Client: The site on this PDZ domain-containing protein from Pseudomonadota mixes acidic and basic side chains with small hydrophobic patches and exposed backbone. How does an antibody Fv match such varied chemistry?

The target is: MLRFGSPARPARPWLGMYTSEAEQRLVVSGLAKGAPADSAGVQLGDVVLEIAGERVSGLADMLRKVWRLGSAGVEIPLTVARDTDVTRLTVRSANRSDFLKKPQLQ

The starting design is: VH: EVQLVESGGGLVQPGGSLRLSCAASGFTFSSYFMSWVRQAPGKGLEWVSLITSRGSDTYYADSVKGRFTISRDNSKNTLYLQMNSLRAEDTAVYYCARDLWSPGGDPNGVWGQGTLVTVSS VL: DIQMTQSPSSLSASVGDRVTITCQASQDIDKFLNWYQQKPGKAPKLLIYDATKLQTGVPSRFSGSGSGTDFTFTISSLQPEDIATYYCQQDHKTPETFGQGTKVEIK

Backbone model:
């Protein structure tokens, strides 16, 4: 049996991480449970410093830098300020549609 | 070729000051976190300080907080360490290193050859 | 601070032997564990990053494994040029910390 090939465009990387901007800093304000960022150890209150070694200036800039790294499944190097320390995380991005279809996430 | 070259080490008395420089070449310096790591004679490696790619955030080991200041000038591709109130236990070879993340996800793998700081009466 | 404990502090082995060094973190550092080689008078050289990944240009006889708190570094067949001190290092969270080192010698 033959099956048709890949989609026309690869899905954008999705982290399941929500941020708000406060005093020129991008702060993690929400996490989808079990999504890539939550699973990677991102915490509420983390300040996003860099994506893959590049400073982010806001949400749109962060998303642009994430999307530039590849398609869904690409690893996203993330650097956060947490409490008084800097912490490194690697977030394995996902296809948002595939994630939301999982039964335990109804 | 990627290179880091430290300079500014020497002999200094306790309580004195010294400024180390690290000249970077062969890569986009402004894209990388940079750190200083030191090694006392016959001892292991000790991380000293970290600075973000744009210089907006700095972090220090407890042993040097309040005495050392890391900085960078991205227009000159140069990393600095200002060391004040020096103590005998600061005697070490000081390495600069490209730290944590690089563009494209490659880790830190580049170190300078080091510069010796000796703090002695 | 995250403490890194290496074992053993020194070892002596013959050319061709399998060498194993362990590193234990005082708390979970995920995979953010690096292995360095340092020869006398030289800067450290990165061999393994993210616990298991071989740095470009490093011979395949070097390998790493583990995650969380327990990590292992292996030289599958020790060569004369592998005489050095080896360090583990966590770069998960500042302050970054190193193990105390393992001196490897040839019999």
């Amino acid at each position: 049996m033959l099956r048709f090939g890949s989609p026309a465009r690869p899905a954008r990387p999705w982290l399941g991480m929500y941020t708000s901007e406060a005093e020129q800093r991008l702060v993690v304000s929400g996490l989808a449970k079990g999504a890539p960022a939550d699973s990677a150890g991102v915490q509420l209150g983390d300040v996003v410093l860099e994506i893959a070694g590049e400073r982010v200036s806001g949400l749109a800039d962060m998303l642009r830098k994430v999307w530039r790294l590849g398609s869904a499944g690409v690893e996203i190097p993330l650097t956060v300020a947490r409490d008084t320390d800097v912490t490194r995380l690697t977030v394995r991005s996902a296809n948002r549609s595939d994630f939301l279809k999982k039964p335990q996430l109804q | 070729e990627v290179q880091l070259v430290e300079s500014g080490g020497g002999l200094v008395q306790p309580g004195g000051s010294l400024r180390l420089s690290c000249a970077a070449s062969g890569f986009t310096f402004s894209s990388y976190f940079m750190s200083w790591v030191r090694q006392a004679p016959g001892k292991g490696l000790e991380w000293v300080s970290l600075i973000t790619s744009r210089g907006s955030d700095t972090y220090y080991a407890d042993s040097v907080k309040g005495r050392f200041t890391i900085s960078r000038d991205n227009s000159k591709n140069t990393l600095y360490l200002q060391m004040n109130s020096l103590r005998a236990e600061d005697t070490a070879v000081y390495y600069c290193a490209r730290d944590l993340w690089s563009p494209g996800g490659d880790p830190n793998g580049v170190w300078g050859q080091g510069t010796l700081v000796t703090v002695s009466s | 601070d995250i403490q890194m404990t290496q074992s053993p502090s020194s070892l002596s082995a013959s050319v061709g032997d399998r060498v194993t060094i362990t590193c234990q973190a005082s708390q979970d550092i995920d995979k953010f564990l690096n292995w360095y080689q340092q020869k006398p008078g030289k800067a450290p050289k990165l061999l393994i990053y993210d616990a298991t990944k071989l740095q470009t240009g490093v011979p395949s006889r070097f390998s790493g494994s583990g995650s969380g708190t327990d990590f292992t570094f292996t030289i599958s067949s020790l060569q004369p040029e592998d005489i050095a001190t080896y360090y583990c290092q966590q770069d998960h969270k500042t302050p970054e910390t190193f193990g105390q080192g393992t001196k490897v010698e040839i019999k």

Consultant: It has to repay the cost of stripping water from polar groups with well-placed partners. Every structure and binding verdict here comes from computation, not experiment. Binder residues carry VH or VL, target residues have no prefix, and numbering runs sequentially along each chain.

Client: Suppose someone swaps in VH F33Y/VL T94I. Is that an upgrade for binding?

Consultant: No, a large predicted downgrade. Originally, VH F33 rests against E50 and T79, while VL T94 hydrogen-bonds to the backbone of V86. The variant cannot be placed reliably, and neither change can be blamed alone.

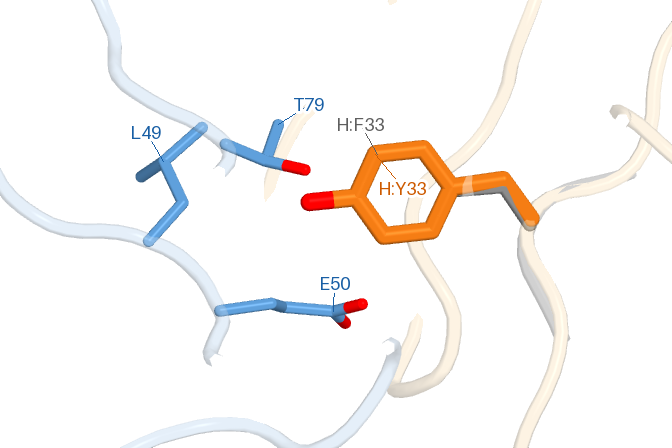
VH F33Y on the earlier pose, with the old side chain gray, the new one orange, and target L49, E50 and T79 blue. Each close-up shows one of several predicted models, with close polar atoms joined by dashes; the text goes by what most predictions agree on, which may be fewer bonds.

Client: How does VH P103V stack up against the running best, still the starting design?

Consultant: Behind it in predicted binding. Valine presses on A52, which proline only grazes, but VH F33 loses T79 and VH L100 loses R88. The branched residue may shift CDR-H3 unfavorably.

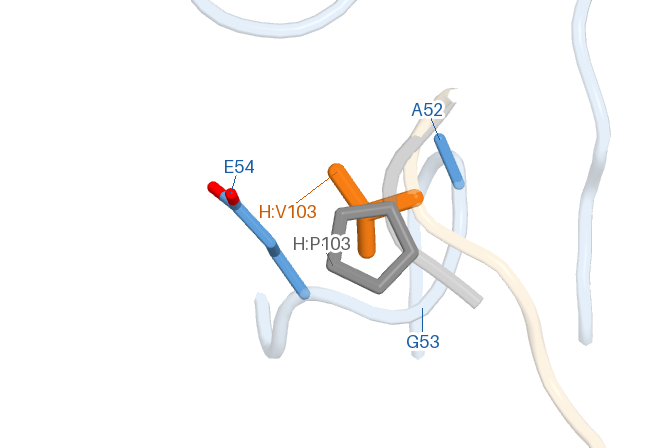
VH P103V beside target A52, G53 and E54.

Client: Does VL D91E outperform the running best at binding?

Consultant: No, it is predicted to underperform. Aspartate's packing and salt bridge with R88 give way to a hydrogen bond from the binder's backbone. The charge is unchanged, so the extra length probably fits poorly.

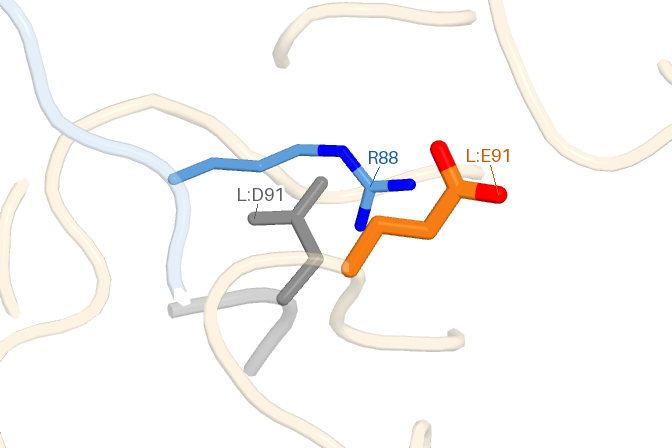
VL D91E beside target R88.

Client: Does VH S31D/F33R lose affinity for the target?

Consultant: Yes, predicted affinity falls sharply, and no dependable pose emerges. Beforehand, VH S31 only brushes G53, whereas VH F33 lies against E50 and T79. Losing that ring may matter, but the changes are not separated.

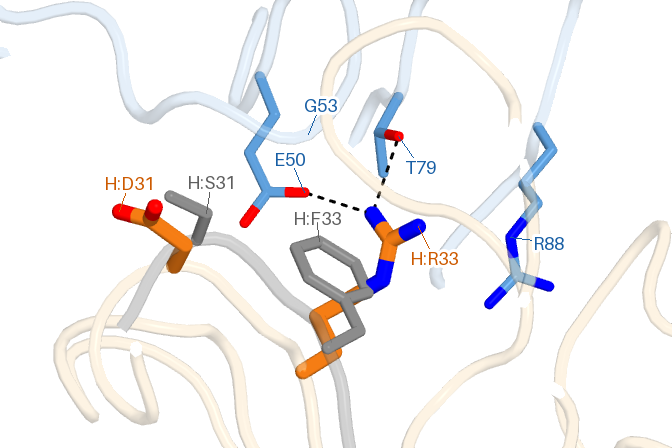
VH S31D/F33R with target E50, G53, T79 and R88.

Client: What does VH F33K/L100P do to affinity?

Consultant: It greatly reduces predicted affinity. The residues that contact E50, T79 and R88 are replaced, and the pose becomes uncertain. Lysine may be costly to bury, or proline may distort the loop.

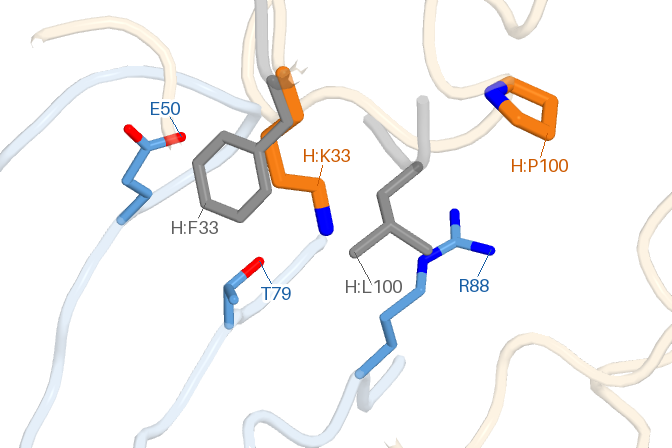
VH F33K/L100P on the earlier pose, with target E50, T79 and R88.

Client: Would swapping in VH D57Y be an upgrade?

Consultant: Yes, a predicted upgrade, and it becomes the running best. Aspartate's salt bridge with R25 is traded for tyrosine packing against L49 and A81, and VH Y59 gains a hydrogen bond to the D85 backbone. Covering that hydrophobic patch seems worth more than the charge pair, even though VH L100 loses R88 and VL K31 loses T90.

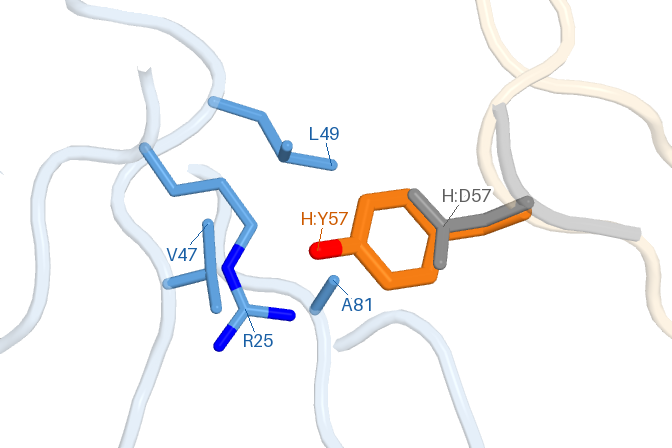
VH D57Y with target R25, V47, L49 and A81, the old binder laid onto the new pose.

Client: How does VL K31Y stack up against that design?

Consultant: Far behind in predicted binding. Tyrosine touches and hydrogen-bonds to T90, but lysine's salt bridge with E75 disappears. That loss may not explain so large a drop; accommodating the ring could also cost something.

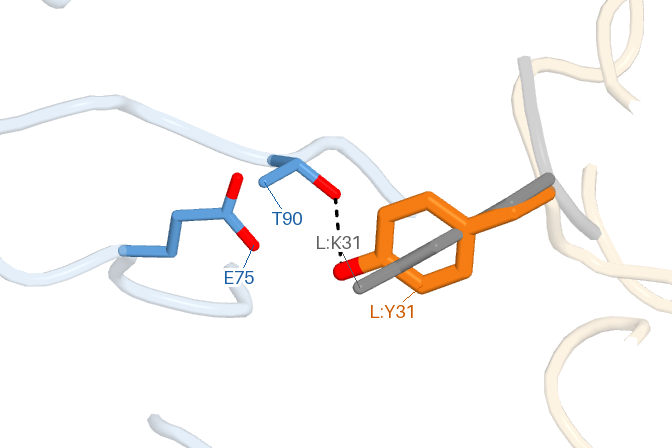
VL K31Y with target E75 and T90.

Client: Does VL T94S/E96K outperform the running best?

Consultant: No, it underperforms in the prediction. VL T94 bonds to the V86 backbone and VL E96 pairs with R88; neither replacement holds a lasting contact, and the binder sits differently. Lysine near arginine is plausibly repulsive, though serine may contribute too.

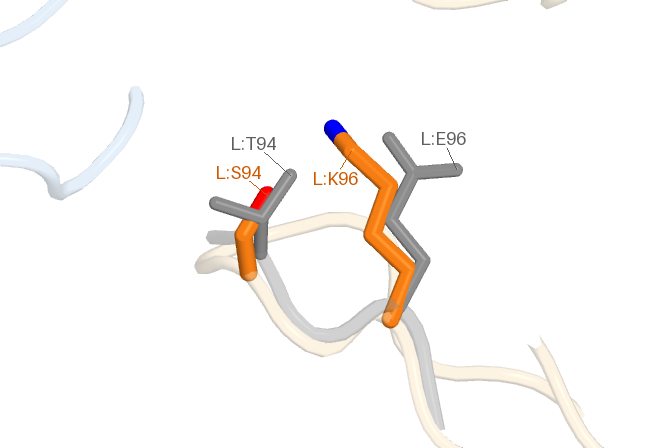
VL T94S/E96K, the old binder laid onto the new pose, with no target residue close enough to draw.

Client: Does VH Y59F/VL K31R lose affinity?

Consultant: Yes, modelled affinity is lost. Phenylalanine still lies against T84, D85 and V86 but lacks the hydroxyl that bonds to the R82 and D85 backbones. Arginine keeps the E75 salt bridge, while VL D91 loses its backbone bond to R88. The missing hydroxyl is a reasonable suspect, though not isolated.

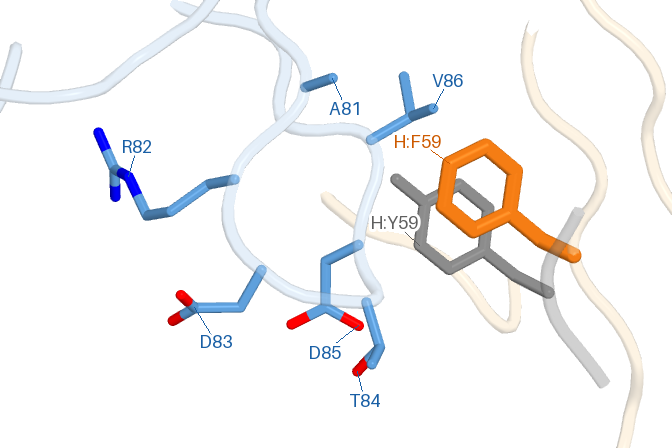
VH Y59F beside the target stretch from A81 to V86.

Client: What does VH Y57Q do to affinity?

Consultant: It reduces computed affinity steeply, leaving no trustworthy pose. Polar, flexible glutamine presumably cannot replace the ring's broad contact with L49 and A81.

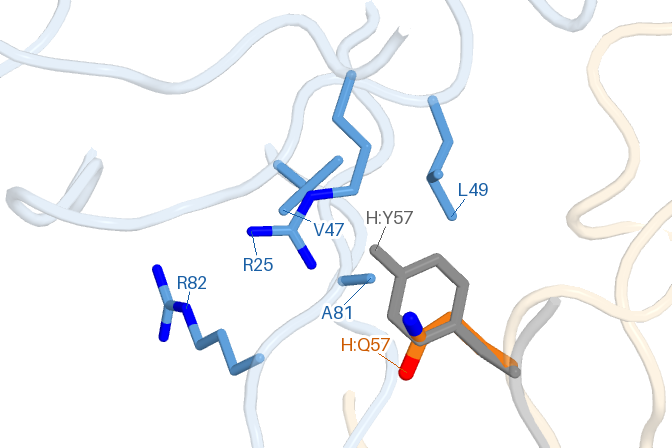
VH Y57Q on the earlier pose, with target R25, L49 and A81.

Client: Suppose VH S53D/VL D91S goes in. Is that an upgrade?

Consultant: Yes, a predicted upgrade, and both changes join the running best. VH S53 hardly reaches R55, whereas aspartate forms a salt bridge with it, despite sitting near acidic E50. VL S91 keeps the backbone bond to R88, by now the only contact at that position. The new charge pair may help, but the credit belongs to the changes jointly.

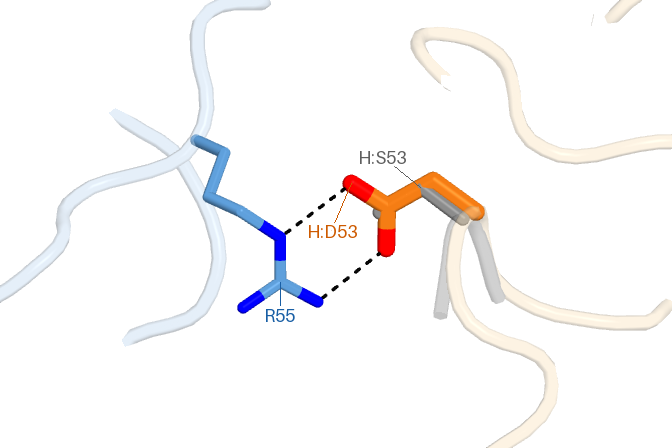
VH S53D beside target R55.

Client: Where does VH Y57E/S102P stand against the running best?

Consultant: Far behind, by prediction. Glutamate forms a salt bridge with R25 but gives up L49 and A81, and VH Y59 loses its bonds to the target backbone. VH position 102 only skims A52 and G53 either way. This again suggests the ring matters, although proline could share the blame.

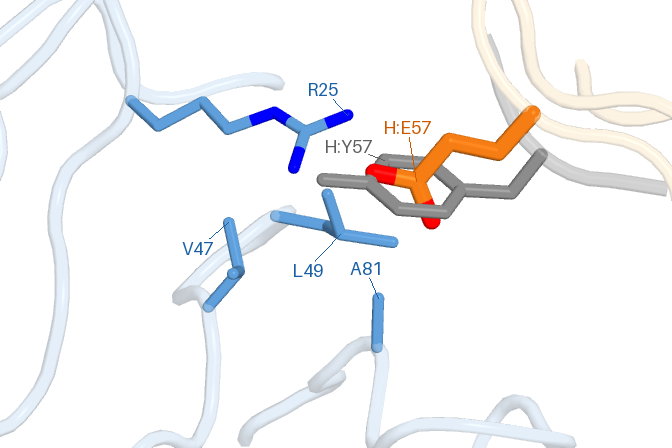
VH Y57E with target R25, V47, L49 and A81.

Client: Does VH R54L outperform the running best?

Consultant: No, they are predicted to perform alike, so the running best stands. Leucine keeps the packing against R55 and removes a close pairing of positive charges, which apparently costs little here.

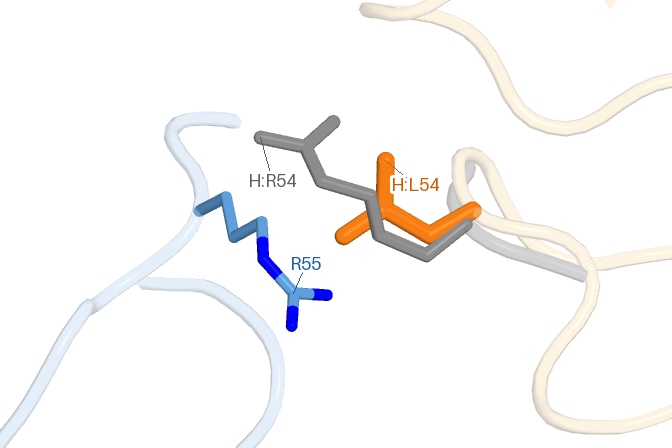
VH R54L beside target R55.

Client: Does VH R54L/P103G lose affinity?

Consultant: No, it gains predicted affinity and becomes the running best. Leucine again lies against R55. Where proline scarcely meets G53, VH G103 and VH G104 both form backbone-to-backbone hydrogen bonds with it. The VH S30 backbone also bonds to R55, while VH W101 loses P77. Since leucine alone is neutral, glycine appears to make the difference, perhaps by letting the loop settle closer and supplying the amide hydrogen that proline lacks.

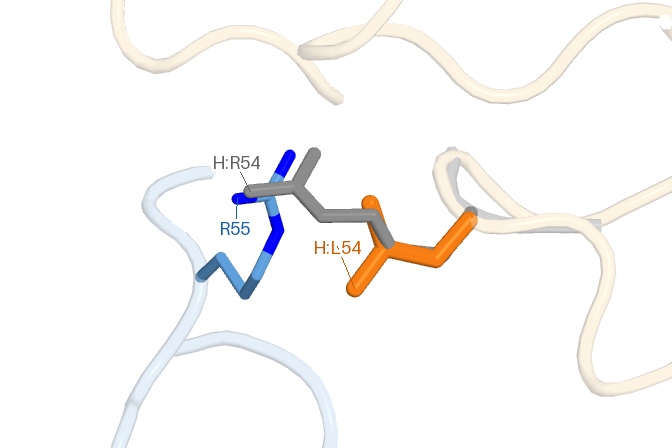
VH R54L, from the VH R54L/P103G design, beside target R55.

Client: What does VH G104N do to affinity?

Consultant: It leaves predicted affinity about the same and is not kept. Asparagine loses the backbone bond to G53 and only brushes G53 and E54, so that particular bond seems dispensable.

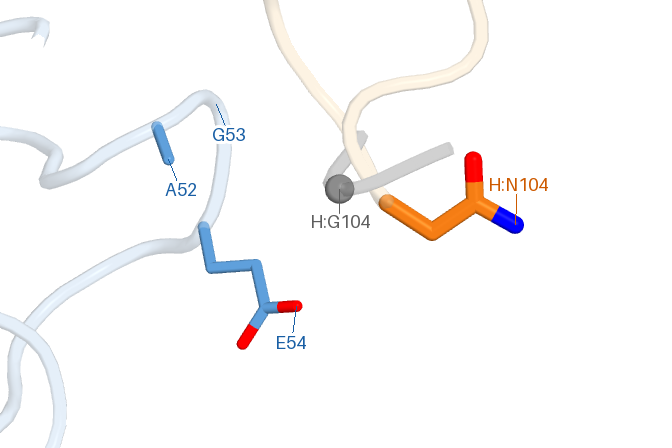
VH G104N with target A52, G53 and E54.

Client: Would VL D30G be an upgrade?

Consultant: No, more of a wash in the prediction, and it is not carried forward. Aspartate's hydrogen bond to T90 goes, as does the salt bridge from VL K31 to E75. Neither looks essential in this setting.

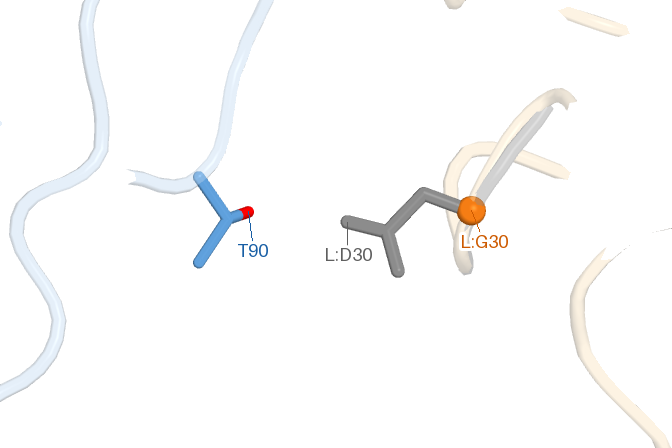
VL D30G beside target T90.

Client: How does VH S30N/VL F32Y stack up?

Consultant: Roughly level in computed binding, so the running best stays. VH N30 keeps the backbone bond to R55. VL Y32 retains the packing against R88 and L89 and adds hydrogen bonds to L89 and T90, which may merely replace bonds to water.

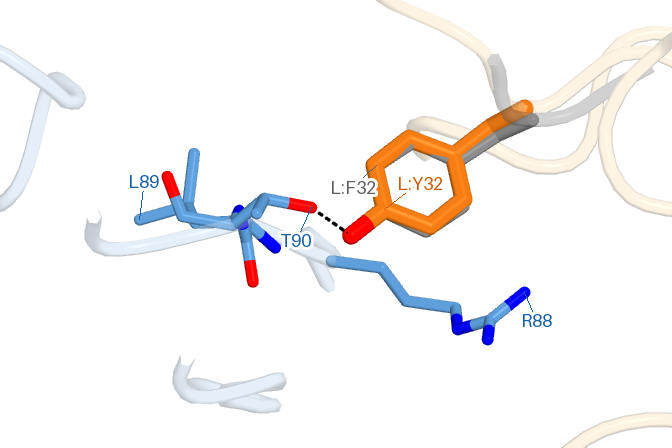
VL F32Y with target R88, L89 and T90.

Client: Does VH Y59R/S102R outperform the running best?

Consultant: No, it is expected to underperform. VH R59 bonds to the backbone from R82 through D85 but loses tyrosine's contact with V86. VH R102, like serine, makes only glancing contact, and VH G103 and VH G104 both let go of G53. Either change could be responsible.

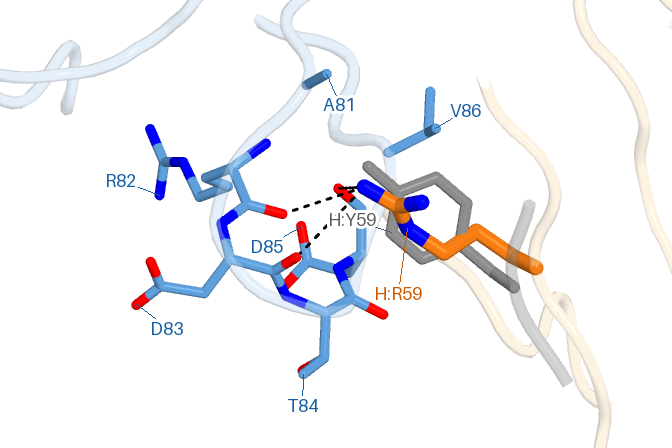
VH Y59R beside the target stretch from A81 to V86.

Client: Which design is best overall?

Consultant: The one carrying VH S53D/R54L/D57Y/P103G and VL D91S. It is predicted to bind far better than the start, with a confidently modelled interface.

Its sequence is: VH: EVQLVESGGGLVQPGGSLRLSCAASGFTFSSYFMSWVRQAPGKGLEWVSLITDLGSYTYYADSVKGRFTISRDNSKNTLYLQMNSLRAEDTAVYYCARDLWSGGGDPNGVWGQGTLVTVSS VL: DIQMTQSPSSLSASVGDRVTITCQASQDIDKFLNWYQQKPGKAPKLLIYDATKLQTGVPSRFSGSGSGTDFTFTISSLQPEDIATYYCQQSHKTPETFGQGTKVEIK

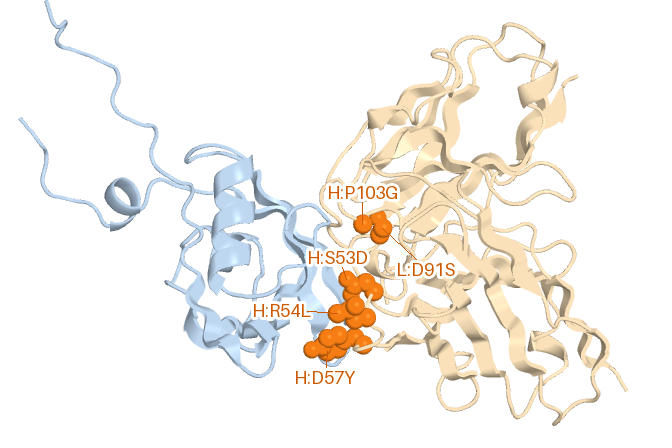
The final complex, with the target pale blue, the binder pale orange, and side chains that differ from the start as orange spheres.

Client: What does this target want from a binder?

Consultant: The predictions favor aromatic rings on its small hydrophobic patches: VH F33 against L49, E50 and T79, VH Y57 over L49 and A81, and VH Y59 along T84 to V86, its hydroxyl reaching the target backbone. They also favor backbone pairing, with VL H92 and VL T94 along the strand bearing V86 and R88, and glycine at VH 103 against G53.

In the favored design, acids and packing partners surround two target arginines. R55 meets VH D53 and VH L54, while R88 forms salt bridges with VH D99 and VL E96 and lies against VH W101 and VL F32.

The predictions argue against glutamine or an acid at VH 57, valine at VH 103, glutamate at VL 91 and tyrosine at VL 31. Replacing VH F33, VH Y59, VL T94 or VL E96 also looks risky, though that evidence comes from paired changes. Extra hydrogen bonds alone promise little, so preserve the ring packing and the strand pairing first.